Antibody Fv variants against a DUF4224 domain-containing protein

The target is a DUF4224 domain-containing protein, possibly just one domain of it: METEILSDEELAELTGYKARAYQRRWLIDRHWVFVESRGKRPLVGRMYARMKLGVISPTIADPNPPPAAPAWTPDFSRVN

The starting Fv, with its heavy chain (HC) and light chain (LC) each numbered sequentially: VH: QVQLQESGPGLVKPSQTLSLTCSFSGFSLSTDKITVGWIRQPSGKGLEWLAYILSSGLTAYNPSLKSRLTISKDTSKNQVSLKITSVTAADTAVYFCARIVKGILVYWGQGTLVTVSS VL: DIQMTQSTSSLSASVGDRVTITCRASQRITGDLAWYQQKPGKAVKLLIYYASSLQSGVPSRFSGSGSGTDYTLTISSLQQEDFATYFCQQNFGTPWTFGQGTKLEIK

Co-folded model of the target and the binder:
Amino acid sequence: METEILSDEELAELTGYKARAYQRRWLIDRHWVFVESRGKRPLVGRMYARMKLGVISPTIADPNPPPAAPAWTPDFSRVN
Amino acid sequence: QVQLQESGPGLVKPSQTLSLTCSFSGFSLSTDKITVGWIRQPSGKGLEWLAYILSSGLTAYNPSLKSRLTISKDTSKNQVSLKITSVTAADTAVYFCARIVKGILVYWGQGTLVTVSS
Amino acid sequence: DIQMTQSTSSLSASVGDRVTITCRASQRITGDLAWYQQKPGKAVKLLIYYASSLQSGVPSRFSGSGSGTDYTLTISSLQQEDFATYFCQQNFGTPWTFGQGTKLEIK
Repeated sequence: METEILSDEELAELTGYKARAYQRRWLIDRHWVFVESRGKRPLVGRMYARMKLGVISPTIADPNPPPAAPAWTPDFSRVN
Repeated sequence: QVQLQESGPGLVKPSQTLSLTCSFSGFSLSTDKITVGWIRQPSGKGLEWLAYILSSGLTAYNPSLKSRLTISKDTSKNQVSLKITSVTAADTAVYFCARIVKGILVYWGQGTLVTVSS
Repeated sequence: DIQMTQSTSSLSASVGDRVTITCRASQRITGDLAWYQQKPGKAVKLLIYYASSLQSGVPSRFSGSGSGTDYTLTISSLQQEDFATYFCQQNFGTPWTFGQGTKLEIK
């Protein structure tokens, strides 16, 4: 089943890191948009990832593309 | 040792679709987590990365060719395929498949020559 | 796109020489750089990954260094089997890109 968020295994394969801190650094260094879960797991949208990886070009795919997963940078000072 | 083998048509006419297959020995796409990529090299020229496919099926494409490229895997045949539509003479090259580990092209096939000619 | 430049297209050298091949990225790539060896009729061989890590089975005379935009491959004492073409490649971002190659020839 294909999910809207990349799995832990997909993130590890994409970034080359299993550790969440290193995955976040990898995404930040490359200017990827993502949000974090309570456990600081990077949450990356599948459609967003496909666009970043050249599967769907915004200029070719649809004049009114569906909104990408919203770009958030959560406040790291407040984690529940 | 990991072995990768490219298979292709040798000769393709302009405007047709070029189809390439990468076969593996010693690994199973259905049970092992294998990322595979494709690279090409025109005669006497540099290397050009084309695409990769993660074990999950997530793909990446070179934007300069992305509208013409499709990478897919067939776990039942233990194969990864690359298709390039609407070929021209510029697509004449040796085509390599490679196993990717943590973003590194670690094991490469021997390559297969594809010539696009009338 | 990140361009990788190997400014030297060919080098002539003798067995026993120390050889240095350079590679420059058009932007910082945080050491996400690999070096490959290509010989006619043989599969391309990975030598160095992450700028300086030696791949298993590669002789210790090969080494890599650099950071940011400037990277080098060094062969400390050239052997007969080392005459080949060498490519650098960045995997910092897609599209992954290669240098144009440096052909190492017998003097």

All structures and binding outcomes here are computed predictions, not measurements.

1. HC T35, in CDR-H1, hydrogen-bonds to target E13. Judge the HC T35H variant: does binding to the target drop? Prediction: Yes, it drops sharply, and the starting design remains the incumbent. The variant cannot be placed reliably on the target. With the Fv seated as it is here, the larger histidine may be unable to take over threonine's hydrogen bond.

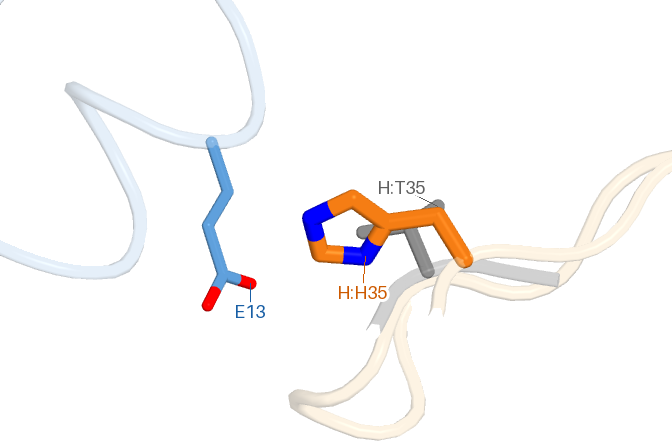
HC T35H beside target E13, with the old side chain in gray, the new one in orange and the target in blue. Here and below, any dashes link polar atoms that lie close in one sampled model; the text counts only contacts that most of the models share.

2. LC F92, in CDR-L3, lies against target D29 and R30 and has a backbone hydrogen bond with R30. What happens to binding if we go with LC F92D? Prediction: It gets much weaker, so the incumbent stays. No dependable binding arrangement emerges. Aspartate gives up a broad aromatic surface and brings a negative charge near target D29, and either could hurt.

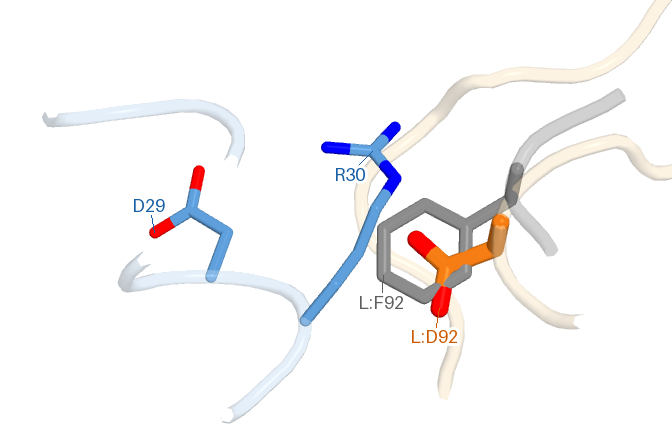
LC F92D with target D29 and R30.

3. LC D32, in CDR-L1, forms a salt bridge with target R30. Is LC D32M likely to strengthen binding? Prediction: No, it probably weakens it greatly, and the mutation is dropped. The modelled complex is too uncertain to show new contacts, but neutral methionine cannot pair with arginine's charge, which likely explains the loss.

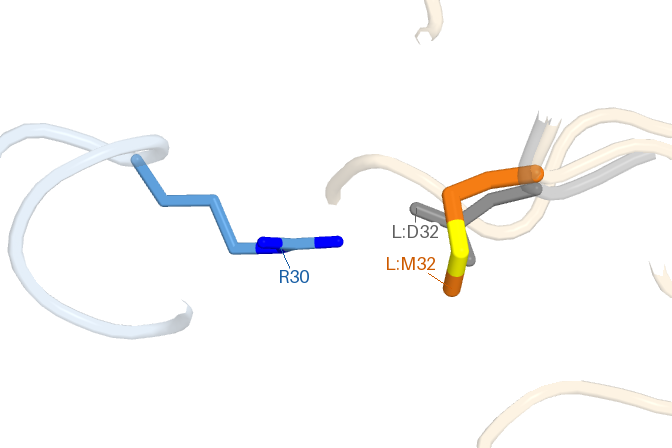
LC D32M laid onto the incumbent's pose, beside target R30.

4. How would binding shift if the binder took on LC D32W, replacing the same partner of target R30? Prediction: It would likely weaken, so aspartate stays. Where this variant sits is unclear. Tryptophan also forfeits the salt bridge, though its ring can stack against arginine, which might be why it fares less badly than methionine.

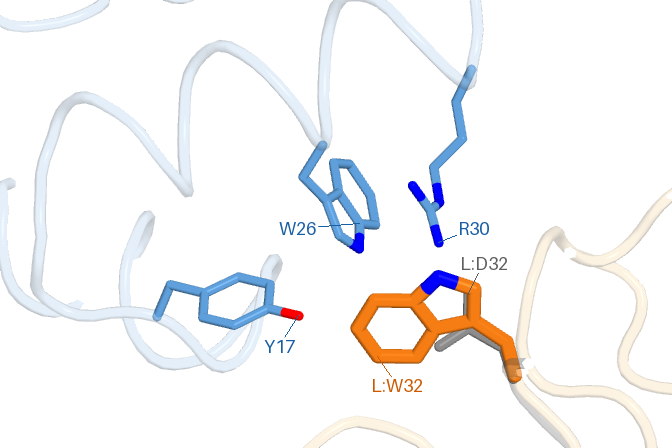
LC D32W laid onto the incumbent's pose, with target Y17, W26 and R30.

5. Judge the LC F92E variant, which replaces the ring resting on target D29 and R30: does binding drop? Prediction: Yes, it drops steeply, and the incumbent stands. The variant has no trustworthy pose. Glutamate's extra reach over aspartate brings no rescue, suggesting that an acid is a poor substitute for the ring even with an arginine nearby.

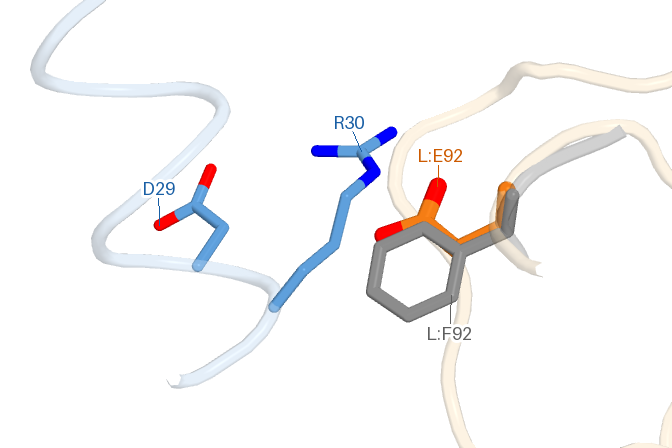
LC F92E overlaid on the incumbent's pose, with target D29 and R30.

6. What happens to binding if we go with LC D32E, lengthening the acid that pairs with target R30? Prediction: Nothing really; it is roughly unchanged, and the incumbent is kept. Glutamate preserves the salt bridge, while elsewhere HC S56 loses its hydrogen bond to target E10. Charge seems to matter more than exact length at LC 32.

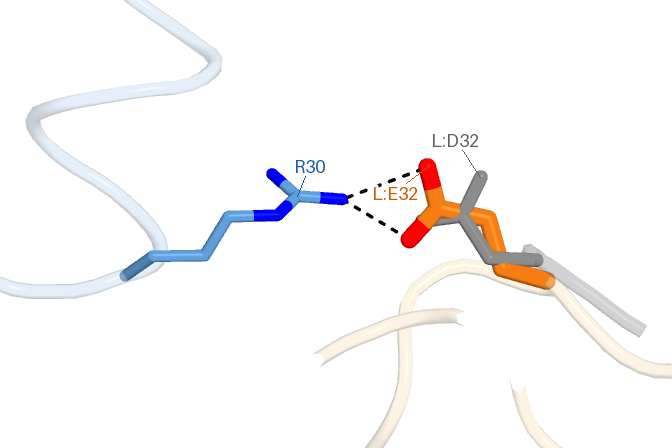
LC D32E beside target R30.

7. HC A60, in CDR-H2, sits against target L53. Is HC A60L likely to strengthen binding? Prediction: No, it probably weakens it severely, so alanine stays. The new contacts cannot be read with confidence. Leucine may be too bulky where the chains approach closely enough for neighbouring HC Y61 to form a backbone-to-backbone hydrogen bond with target L53.

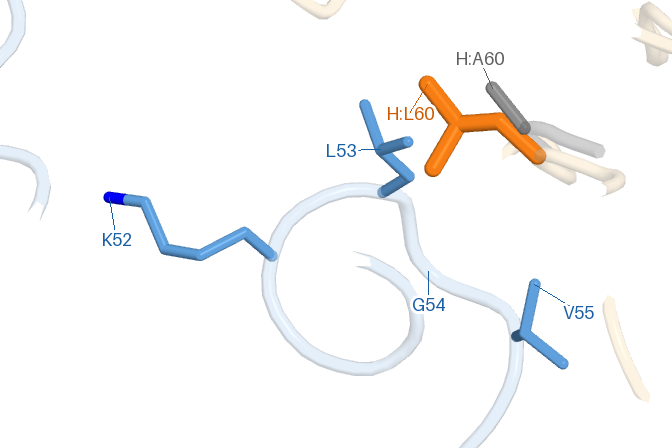
HC A60L overlaid on the incumbent's pose, with target K52, L53, G54 and V55.

8. HC L54, in CDR-H2, rests against target E13. How would binding shift if the binder took on HC L54F? Prediction: It would likely weaken, and the mutation is set aside. The variant's placement is doubtful. A rigid ring may fit less well than leucine, perhaps disturbing the nearby hydrogen bonds to target E13.

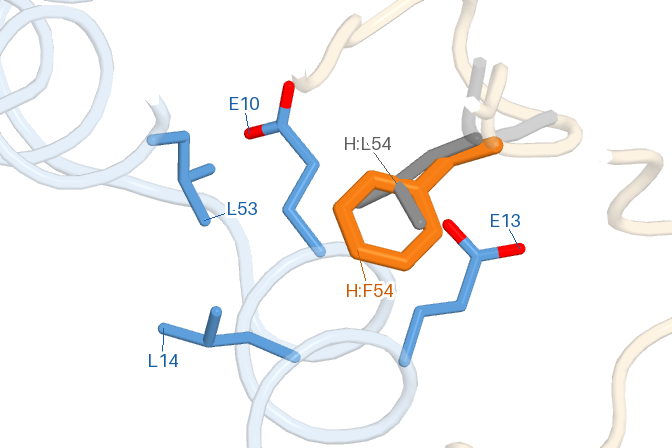
HC L54F with target E10, E13, L14 and L53.

9. HC K102, in CDR-H3, contacts target G16. Judge the HC K102N variant: does binding drop? Prediction: Yes, it drops, and lysine is retained. No reliable structure shows what asparagine does, but it may be too short to reach the surface that lysine touches.

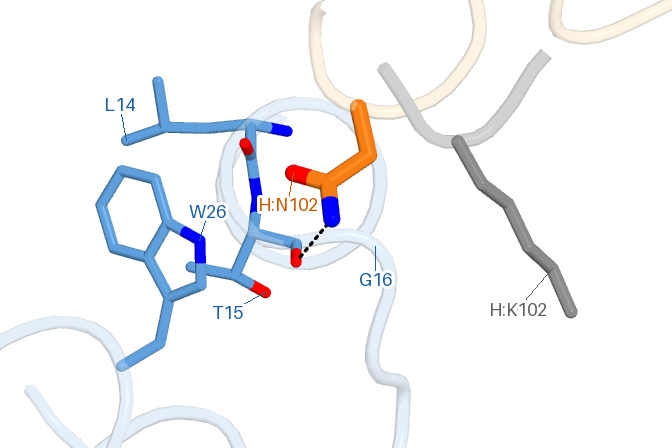
HC K102N with target L14, T15, G16 and W26.

10. HC T59, in CDR-H2, only grazes target L53 and V55. What happens to binding if we go with HC T59I? Prediction: It improves, and this variant becomes the incumbent. Isoleucine packs against target V55, and the pose shifts. HC S56 trades its hydrogen bond to target E10 for backbone and side-chain bonds to E13. HC T35 loses its bond to target E13, and HC K102 leaves target G16. A better hydrophobic match with valine plausibly helps, though the rearrangement may contribute too.

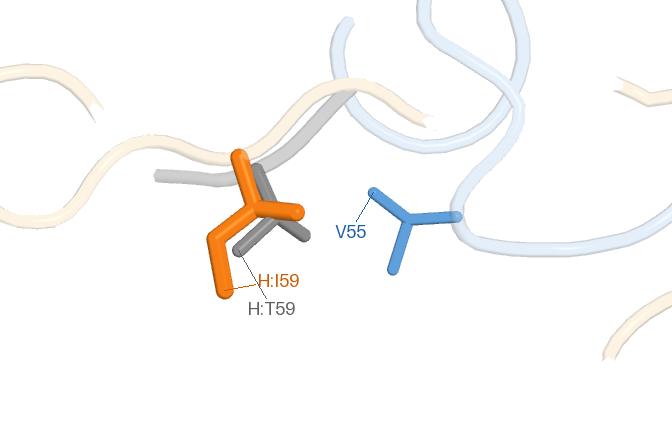
HC T59I beside target V55.

11. In the new incumbent, LC F92 still covers target D29 and R30 and keeps its backbone bond with R30. Is LC F92V likely to strengthen binding? Prediction: No, it probably weakens it greatly, and phenylalanine stays. The complex cannot be modelled with confidence. Hydrophobicity alone seems insufficient, as short, branched valine is unlikely to span the same surface.

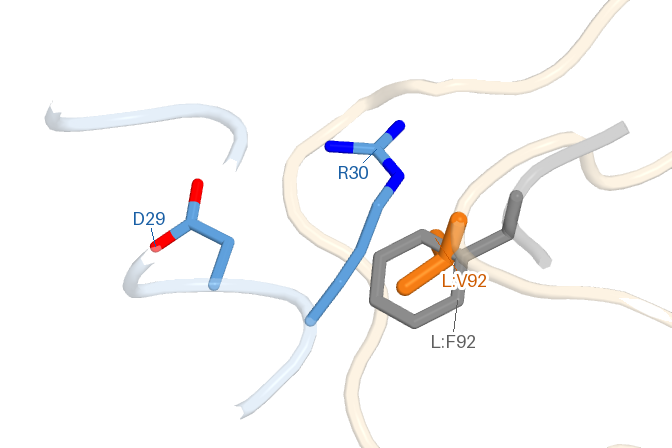
LC F92V with target D29 and R30.

12. LC G93, in CDR-L3, has no consistent contact with the target. How would binding shift if the binder took on LC G93D? Prediction: It would probably strengthen, and the mutation joins HC T59I in the incumbent. Aspartate merely brushes target W32, so the contacts do not explain the gain. Replacing a flexible glycine might steady the loop that carries LC F92.

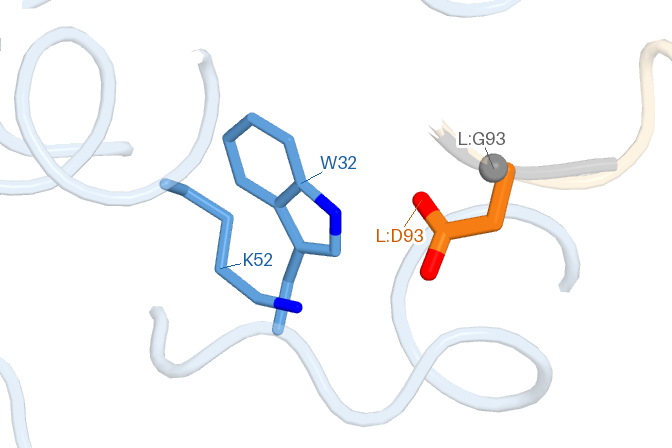
LC G93D with target W32 and K52.

13. HC T35 now makes only a glancing contact with target E13. Judge HC T35H on this background: does binding drop? Prediction: No, it climbs, and the mutation is carried forward. Histidine packs against target E13, although HC S55 loses its backbone hydrogen bond to that residue. The same mutation is strongly unfavourable in variant 1. The shift accompanying HC T59I may have made room for the ring and left no threonine hydrogen bond to sacrifice, though a role for LC G93D cannot be excluded.

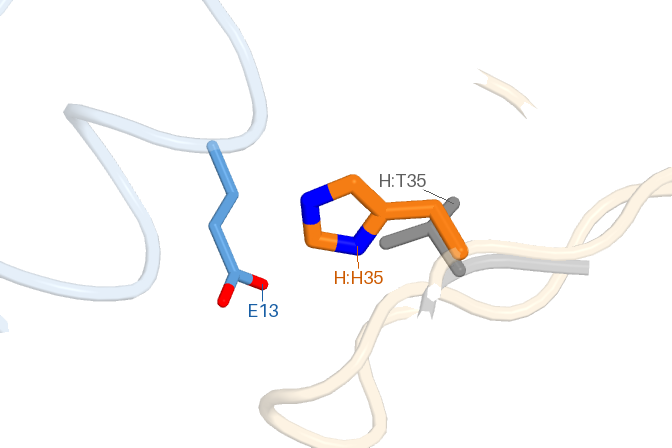
HC T35H beside target E13.

14. What happens to binding if we go with LC F92K, exchanging the ring on target D29 and R30 for a long, basic side chain? Prediction: Binding gets weaker, and the incumbent holds. Lysine keeps both the packing and the backbone hydrogen bond with target R30 but no longer packs against D29. Its slender chain seems to replace only part of the ring's surface, and its charge may sit poorly beside arginine.

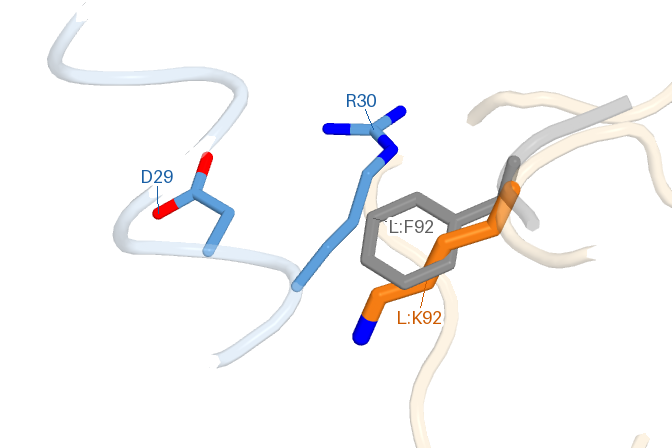
LC F92K with target D29 and R30.

15. HC L58, in CDR-H2, nestles against target L14 and L53. Is HC L58I likely to strengthen binding? Prediction: No, it is probably neutral, so leucine is kept. Isoleucine lies against target E10 instead, and the new contact may roughly offset those given up.

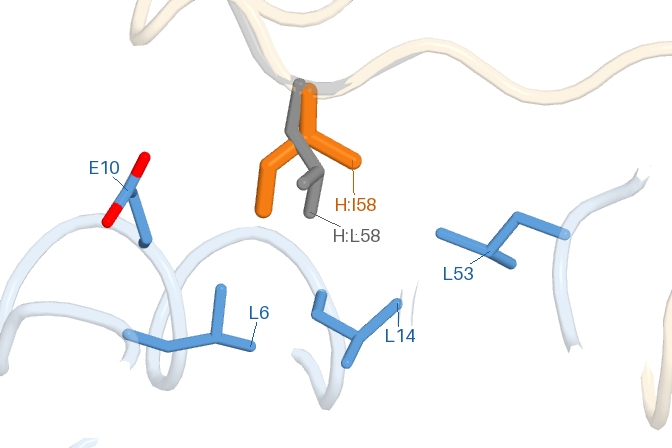
HC L58I with target L6, E10, L14 and L53.

The best design overall is variant 13, which combines HC T59I, LC G93D and HC T35H and is predicted to bind far better than the start: VH: QVQLQESGPGLVKPSQTLSLTCSFSGFSLSTDKIHVGWIRQPSGKGLEWLAYILSSGLIAYNPSLKSRLTISKDTSKNQVSLKITSVTAADTAVYFCARIVKGILVYWGQGTLVTVSS VL: DIQMTQSTSSLSASVGDRVTITCRASQRITGDLAWYQQKPGKAVKLLIYYASSLQSGVPSRFSGSGSGTDYTLTISSLQQEDFATYFCQQNFDTPWTFGQGTKLEIK

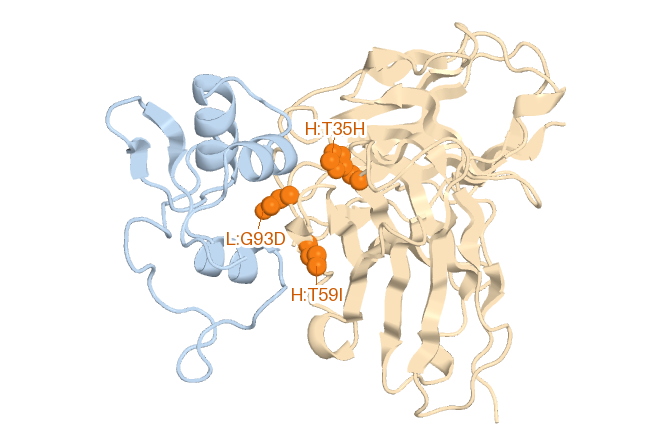
The whole final complex, with the target in pale blue, the binder in pale orange and the side chains that differ from the start as orange spheres.

What does this target want from a binder? Along the target's L53–V55 loop, the predictions favour a hydrophobic stretch of CDR-H2: leucine or isoleucine at HC 58, isoleucine at HC 59 and a small alanine at HC 60, with HC Y61 adding packing and a backbone hydrogen bond. On the target's acidic helix, E13 is flanked by HC H35 and L54 and hydrogen-bonded by HC S55 and S56, while target E9 pairs with HC K33. Histidine at HC 35 is favoured only on the background carrying the other two mutations.

Around target R30, the predictions favour an acid of either length at LC 32 and phenylalanine at LC 92. Aspartate is preferred to glycine at LC 93, for reasons that remain unclear. They argue against removing the charge at LC 32, replacing the LC 92 ring with an acid, valine or lysine, and adding bulk as in HC A60L or L54F. In the starting pose, they also disfavour shortening HC K102 to asparagine.